Target, a DUF721 domain-containing protein from an Acidobacteriota bacterium: MKSVGSVLSQFLDRIASDEEIALIFLSELWPQIVGKDLASKSRPLALRDKRLLLTVPSEIWAKELTQLREMLVHAVNKHWDLSLIEKIDFEVRT

Starting binder, a nanobody of 126 residues, numbered sequentially along its chain: QVQLQESGGGLVQAGGSLRLSCAASERTLSEYLVGWFRQGPGKEREFAAAISSSGGNTYYADSVKGRFTISRDNDKNTVYLQMNSLKPDDTAVYYCAAINTATEEVHNRPLLYSYWGQGTQVTVSS

Modelled complex:
Amino acid sequence: MKSVGSVLSQFLDRIASDEEIALIFLSELWPQIVGKDLASKSRPLALRDKRLLLTVPSEIWAKELTQLREMLVHAVNKHWDLSLIEKIDFEVRT
Amino acid sequence: QVQLQESGGGLVQAGGSLRLSCAASERTLSEYLVGWFRQGPGKEREFAAAISSSGGNTYYADSVKGRFTISRDNDKNTVYLQMNSLKPDDTAVYYCAAINTATEEVHNRPLLYSYWGQGTQVTVSS
């Protein structure tokens, strides 16, 4: 029988090693990671080579969140205690 | 949805004091970082003060540091802005705003706040 610590470690290893799995959990937990209000104006779309692509509703929001890029990277990595992403890019979608 | 209502504005002489209140209706305000913003005549809306959801951290614009004190009473679902040593330049409509955020670095960014009161006028006569 696996311990709780062993199950958690395997879970974090999957997230750290599989960006498709990581994106699923980033998307599911996005409000907990950045807060409900930022999550209402941004959504993870893709993760590749530690670059997270967020959709945002307008260029105004893209510009605002670009100024917060380092804070967002820290919030994501802090949530998992992993170096999950290094950069964030934005794409406007309505 | 959080509905916010400001009160306590009015006319005051320079050097005077006012205490603004921001009360929330249906949702507990304790889940939100709350900010006060102000918009003077012919000016853009600017950050004045903010307080973390727990009340453990406070933030002030340089223009109000030492004169304004923000506080919260989560049992009363209310945030206060004590404004002392008021100057004519403090004349503005003061807005209370709330944001549910995991990071407090956003406190001075009005675009990111989801909930806003209608504002209360503060006028400081010379």

The site was mostly helical, spanning target residues Pro31 to Leu38 and a second stretch from Ile60 to Ala75. The nanobody met it with its third complementarity-determining loop, CDR3. Binder residues Asn100 and Ala102 formed backbone hydrogen bonds with the target's Val34, Lys36 and Asp37, while Thr103 and Glu105 lay against its Met71. Further along the loop, Arg109 paired with the target's Glu64, and Leu111 and Leu112 rested on its Trp61.

All structures and outcomes described here were computed rather than measured. Each trial mutated the best design so far, called the current lead, and was compared with it.

In the first trial, the I99V/N100Y/Y115V variant was predicted to bind far less well than the starting design. The binder's Asn100 had been hydrogen-bonded to target Lys36 and Asp37, with Ile99 packed against Asp37 and Tyr115 just grazing it. The variant could not be placed reliably. A bulky tyrosine may have disturbed that polar network, but the three mutations could not be separated.

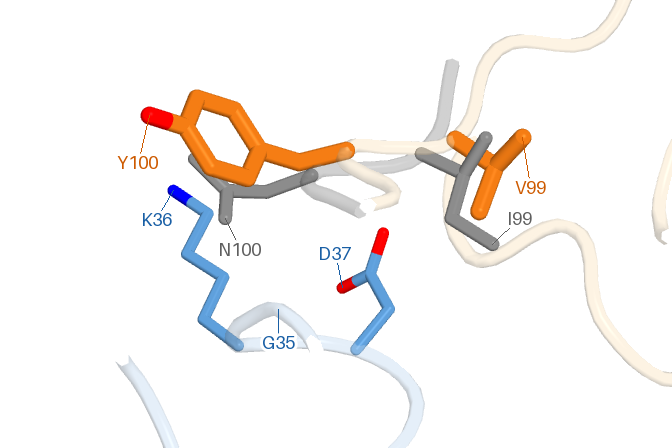
N100Y and I99V beside target Gly35, Lys36 and Asp37, with old side chains in gray, new ones in orange and target residues in blue. Here and below, any dashes link polar atoms that lie close in one sampled model; only those that persist from model to model count as bonds in the text.

For A102N, predicted affinity was lower than that of the current lead. The binder's Ala102 had paired backbone to backbone with target Val34. Asparagine still touched Val34 and donated a hydrogen bond to the backbone of target Gln32, but the pairing disappeared. Elsewhere, binder Arg109 gained packing on Gln67 and Leu111 lost it on Trp61. The new contacts apparently did not repay the losses.

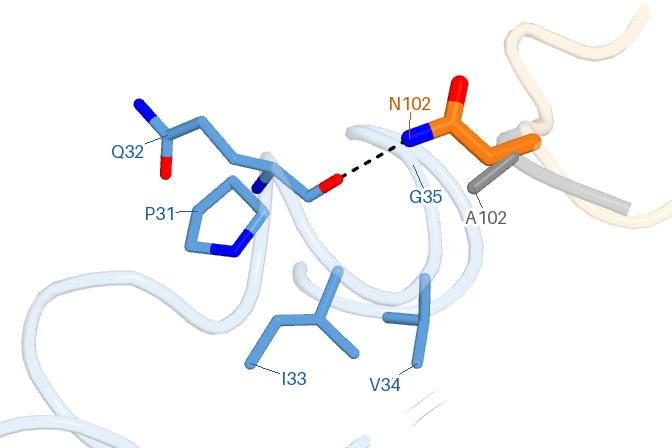
A102N with target residues Pro31 to Gly35.

The computed effect of N100I/T103Q/L112M was strongly detrimental. These mutations replaced the binder's amide near target Lys36, its threonine on Met71 and its leucine against Leu38, Trp61 and Glu64. No dependable complex emerged, and with three contact points altered at once, the cause remained open.

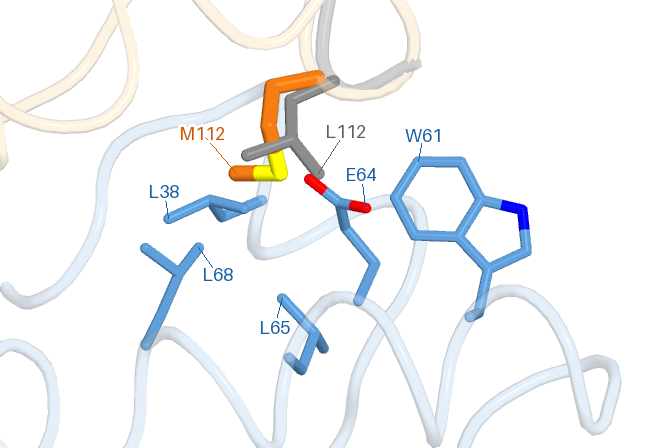
L112M, laid onto the earlier design's pose, with target Leu38, Trp61, Glu64, Leu65 and Leu68.

With V106S, predicted binding dropped. The binder's Val106 had only brushed target Leu38, Leu68 and Met71, and the serine variant's position on the target was uncertain. Such light contacts offered little explanation for the decline.

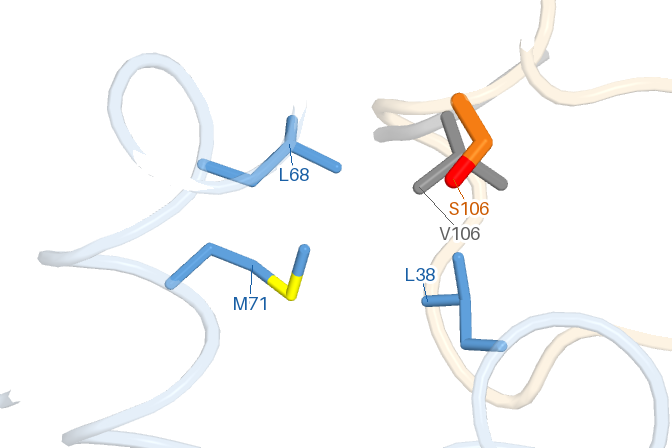
V106S near target Leu38, Leu68 and Met71.

When L112R was introduced, the modelled complex was much weaker. The binder's Leu112 had packed against target Leu38, Trp61 and Glu64, whereas the arginine variant found no convincing fit. Although Glu64 offered an opposite charge, the surroundings were largely hydrophobic, and stripping water from a guanidinium group there was probably costly.

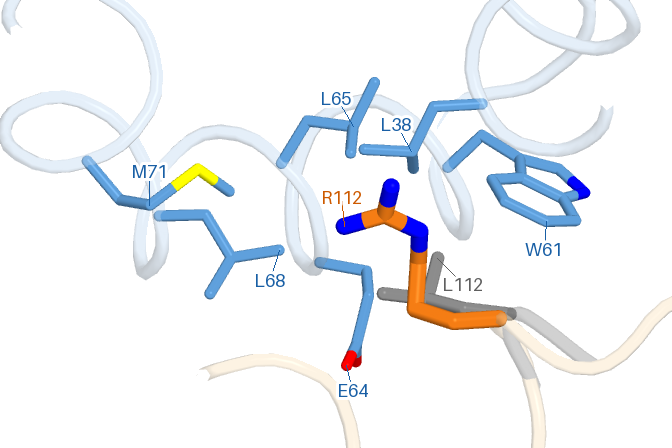
L112R, laid onto the earlier design's pose, with target Leu38, Trp61, Glu64, Leu65, Leu68 and Met71.

The R109Y variant underperformed the current lead in predicted binding. The binder's Arg109 had made a salt bridge to target Glu64, a hydrogen bond to Gln67 and a packing contact with Leu68. Tyrosine could not supply the charge, which may have mattered in this design, although the variant's binding geometry was too uncertain to tell.

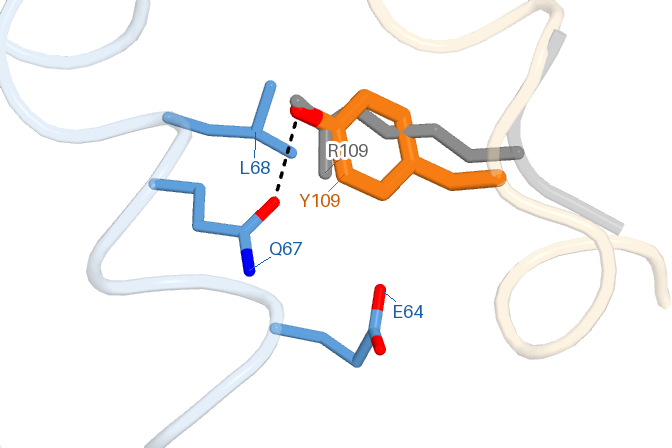
R109Y beside target Glu64, Gln67 and Leu68.

Variant I99F/L111T had a far lower computed affinity and no trustworthy placement. It enlarged the binder side chain lying on target Asp37 and shortened the one covering Trp61 and Glu64. Crowding at the first position or lost hydrophobic cover at the second could have been responsible.

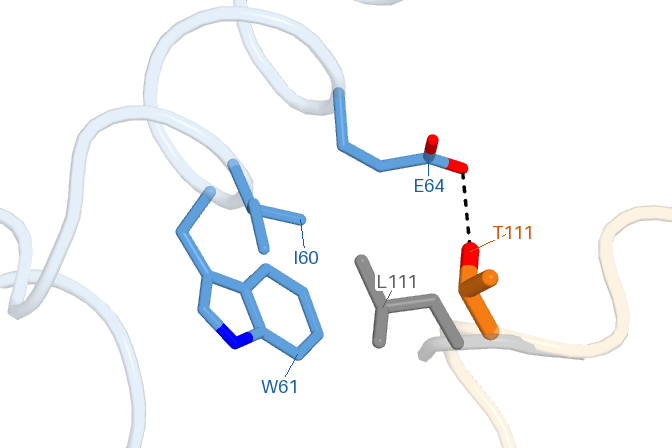
L111T with target Ile60, Trp61 and Glu64.

The predicted effect of A102N/R109S was severely unfavorable. The binder's alanine against target Val34 again became asparagine, and the arginine reaching Glu64 was cut back to serine. The complex could not be modelled with confidence. The loss exceeded that of A102N alone, suggesting that so short a residue at 109 added to the damage.

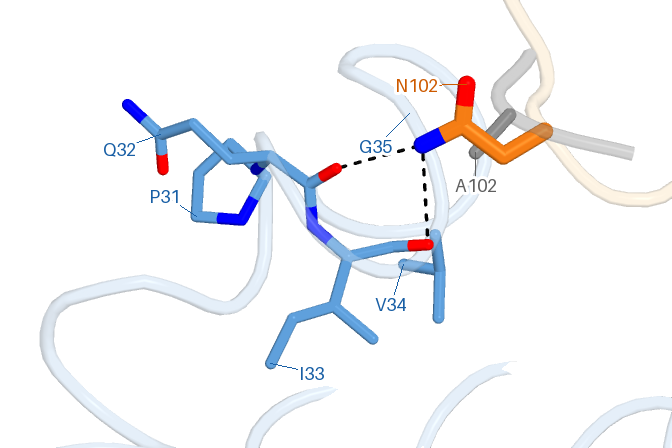
A102N alongside target Pro31, Gln32, Ile33, Val34 and Gly35.

Given T101R/V106L, expected binding fell steeply. Both original binder residues had been marginal contacts, Thr101 near target Val34 and Gly35, and Val106 near Leu38, Leu68 and Met71. Both replacements were larger and may have lacked room, but there was no reliable structure to confirm this.

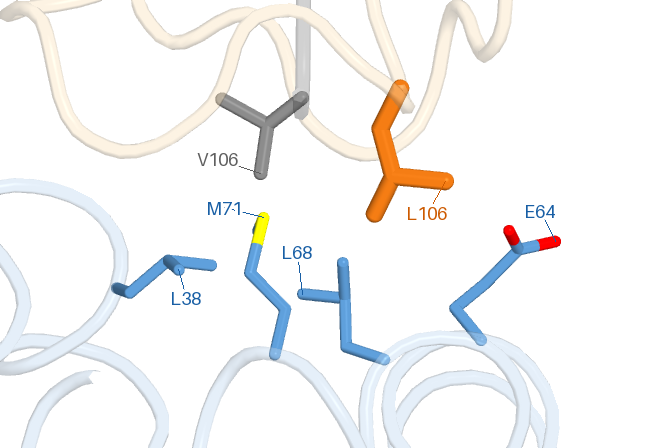
V106L among target Leu38, Glu64, Leu68 and Met71.

Introducing N100D/L112Y made the predicted complex far weaker and left its geometry unresolved. Aspartate at binder position 100 replaced a hydrogen-bond donor with a negative charge close to target Asp37. Tyrosine at 112 brought a hydroxyl toward the hydrophobic surface of target Leu38 and Trp61. Either could have been costly.

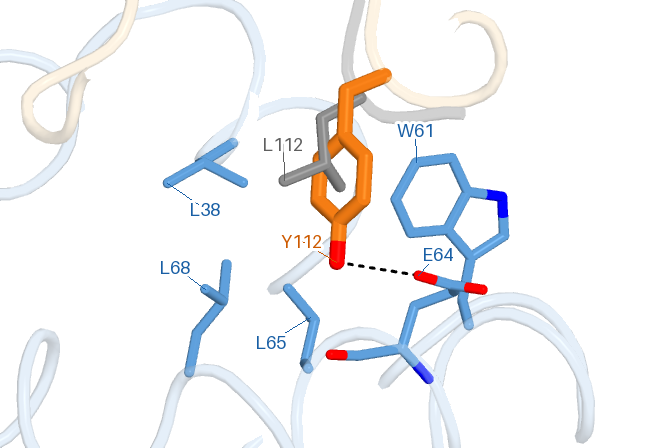
L112Y with target Leu38, Trp61, Glu64, Leu65 and Leu68.

The L112F/Y115W variant outperformed the current lead by a wide margin in predicted binding. The binder's Phe112 kept leucine's contacts with target Leu38, Trp61 and Glu64 and also reached Leu65 and Leu68. Trp115, like the tyrosine before it, only grazed Asp37. The contacts suggested that a larger, wholly nonpolar ring filled the hydrophobic patch better, though neither mutation was tested alone. Both were carried forward.

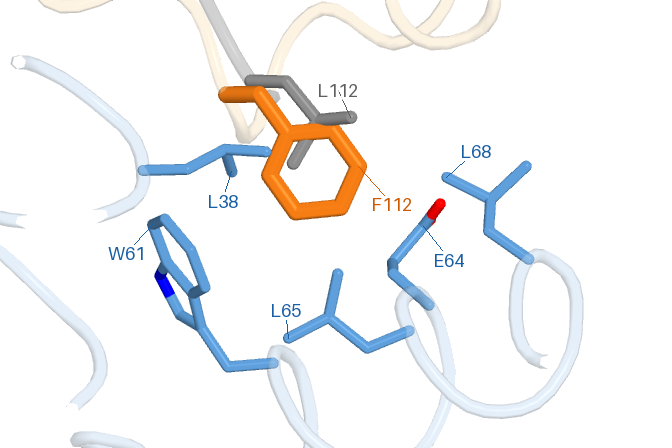
L112F with target Leu38, Trp61, Glu64, Leu65 and Leu68.

For I99L/T101L, predicted affinity was far below that of the new lead. In that lead, binder Ile99 lay on target Asp37, and Thr101 was hydrogen-bonded to the backbone of Val34. The variant could not be positioned securely. Both mutations removed a β-branched side chain, and one removed a hydroxyl, so loop shape or hydrogen bonding may have suffered.

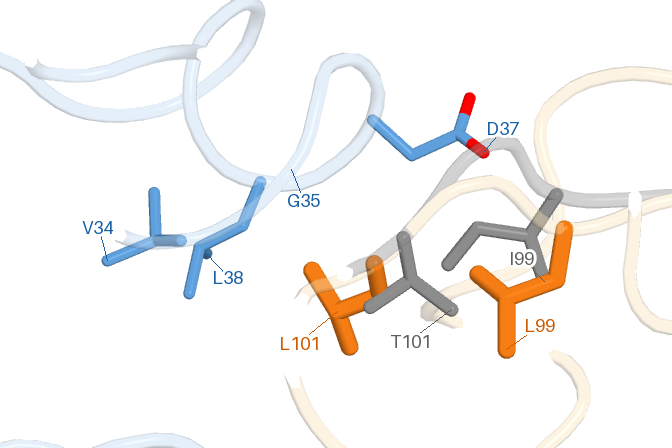
T101L and I99L near target Val34, Gly35, Asp37 and Leu38.

The modelled effect of T103L/E105D/W115P was highly detrimental. The binder's Leu103 and Asp105 both stayed against target Met71, and Leu103 added Leu38. Pro115, however, made no lasting contact, and neighboring Ser114 lost its hydrogen bond to target Asp37. Proline may have distorted the end of the loop, but its share of the loss was not isolated.

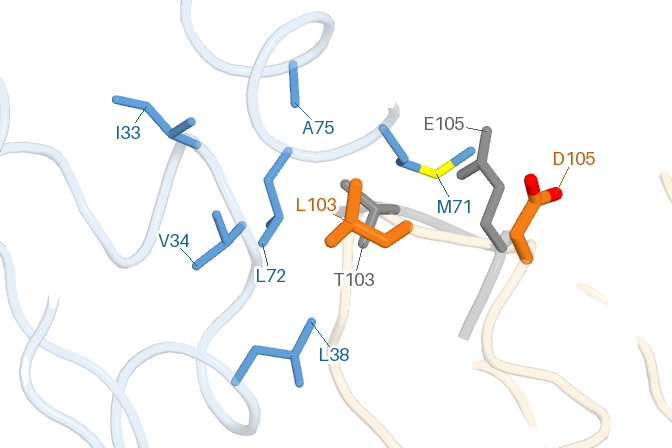
T103L and E105D with target Ile33, Val34, Leu38, Met71, Leu72 and Ala75.

With T103I, predicted binding rose. The binder's Thr103 had packed on target Met71, whereas isoleucine settled against Val34, Leu72 and Ala75. It retained threonine's β-branching while exchanging the hydroxyl for hydrocarbon, which probably suited these nonpolar neighbors. The variant became the current lead.

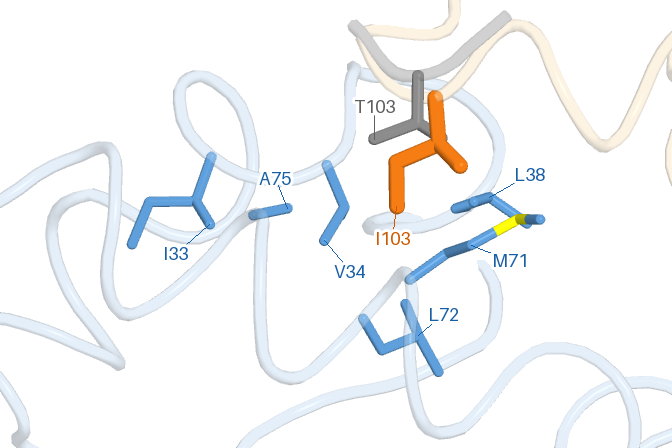
T103I with target Ile33, Val34, Leu38, Met71, Leu72 and Ala75.

When A102N/V106S/W115I was introduced, the computed complex was tighter. This time the binder's Asn102 hydrogen-bonded to the backbone of target Gln32 while preserving the backbone pairing with Val34. Ser106 only brushed Leu68, and Ile115 had no persistent contact. Binder Ile103 lost its packing on Ala75, and Arg109 its packing on Leu68.

A102N and V106S had each been unfavorable alone in the starting design, so their effects appeared to depend on the rest of the loop. The added hydrogen bond was a plausible benefit, but no single mutation could be credited. All three were retained.

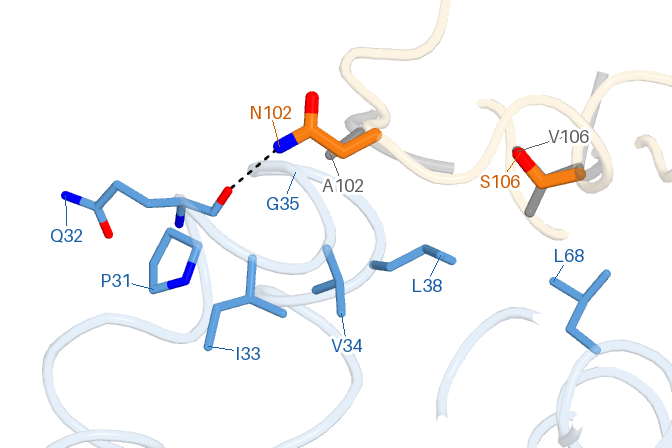
A102N and V106S with target Pro31 to Gly35, Leu38 and Leu68.

The L111K variant fell short of the current lead in predicted binding. Lysine at this binder position touched the same target residues as leucine, namely Ile60, Trp61 and Glu64, and formed no salt bridge. A flexible, charged chain was presumably a poorer cover for the two hydrophobic residues.

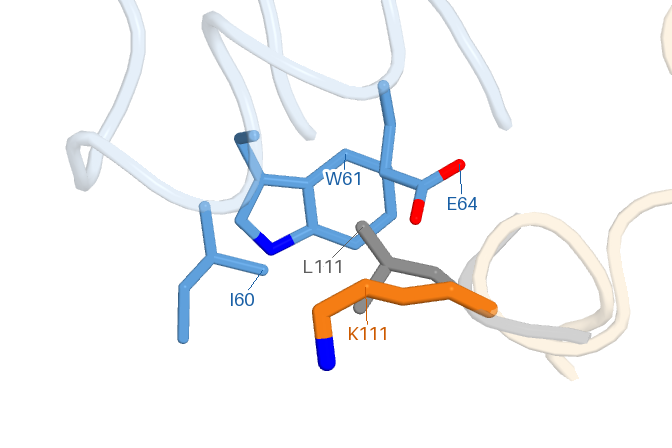
L111K against target Ile60, Trp61 and Glu64.

Variant R109Y, tried on this later lead, had a similar predicted affinity. The binder's Arg109 had paired with target Glu64 and packed on Gln67. Tyrosine gave up the salt bridge but packed on both Gln67 and Leu68, perhaps in compensation. The same mutation had hurt the starting design, so the improved loop may have relied less on the charge pair. Arginine was kept.

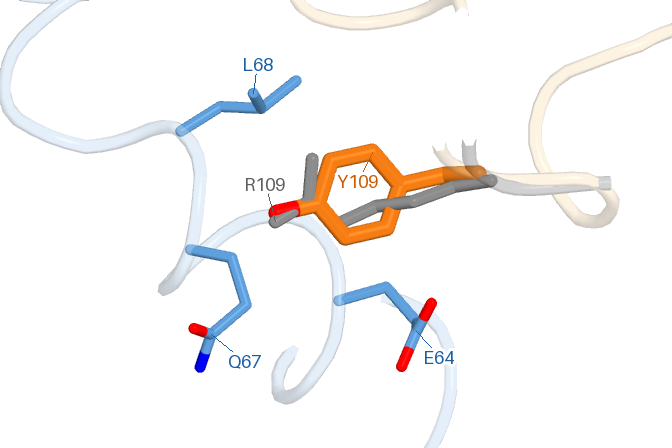
R109Y with target Glu64, Gln67 and Leu68.

The predicted effect of Y32S/L111R/F112V was very unfavorable, and no credible arrangement was found. The binder's Tyr32, in CDR1, had scarcely touched target Asp37, but Leu111 and Phe112 had covered the patch around Trp61. Charging one and shrinking the other probably undermined that packing, though the individual costs were unknown.

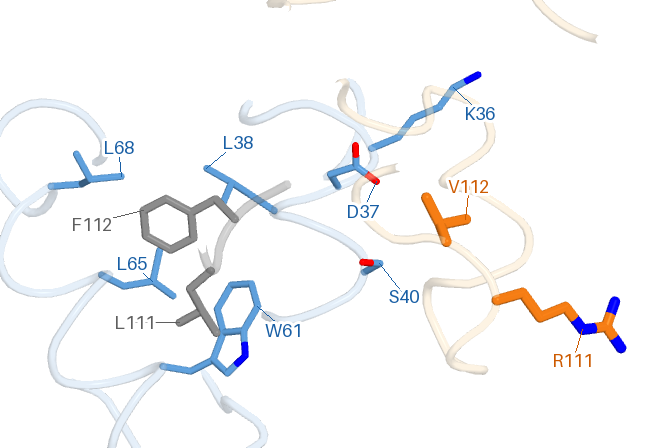
F112V and L111R, laid onto the earlier design's pose, with target Lys36, Asp37, Leu38, Ser40, Trp61, Leu65 and Leu68.

Given I99R, computed binding dropped sharply. Arginine at this binder position packed on target Asp37, as isoleucine had, without forming a salt bridge. Binder Asn102 gained a hydrogen bond to the backbone of Ile33 and Ser106 packed on Leu68, while Leu111 lost Ile60. These modest shifts did not explain so large a decline; Ile99 may have helped support the loop itself.

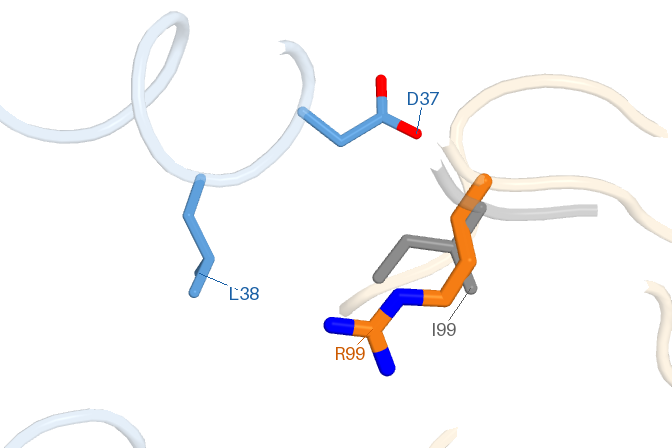
I99R beside target Asp37 and Leu38.

The best design overall therefore carried A102N/T103I/V106S/L112F/Y115I. It was predicted to bind far better than the starting nanobody, with a confidently modelled interface.

Final sequence: QVQLQESGGGLVQAGGSLRLSCAASERTLSEYLVGWFRQGPGKEREFAAAISSSGGNTYYADSVKGRFTISRDNDKNTVYLQMNSLKPDDTAVYYCAAINTNIEESHNRPLFYSIWGQGTQVTVSS

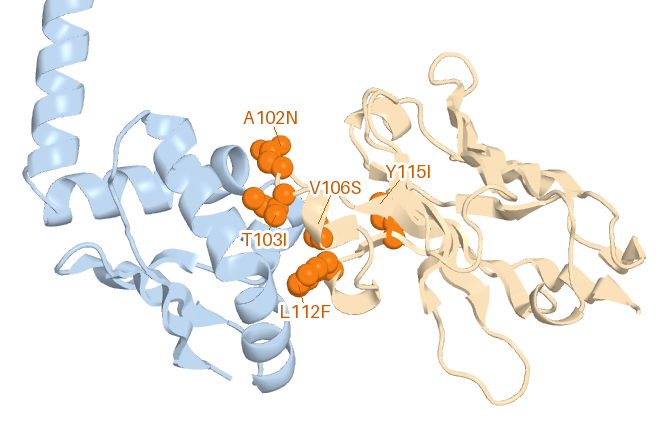
The whole final complex, with the target in pale blue, the binder in pale orange and side chains that differ from the start as orange spheres.

For this target, the predictions favored a CDR3 that combined hydrophobic packing with backbone hydrogen bonding. The packing came from a nonpolar aromatic ring at binder position 112, against target Leu38, Trp61, Leu65 and Leu68; leucine at 111, over Ile60 and Trp61; and isoleucine at 103, which in the final design met Val34, Leu38, Leu68 and Leu72. The binder's small polar residues Asn100, Asn102 and Ser114 supplied hydrogen bonds along the target's Gln32 to Asp37 stretch, with asparagine at 102 favored only in a design that kept the Val34 pairing. Position 109 accepted either arginine or tyrosine once the loop had improved, and position 115 needed no lasting target contact.

The predictions disfavored positive charges at binder positions 99, 111 and 112, despite the acidic target residues nearby. Every variant that replaced Ile99, Asn100 or Thr101 also fared much worse, as did the one with proline at 115, although of these positions only 99 was tested alone.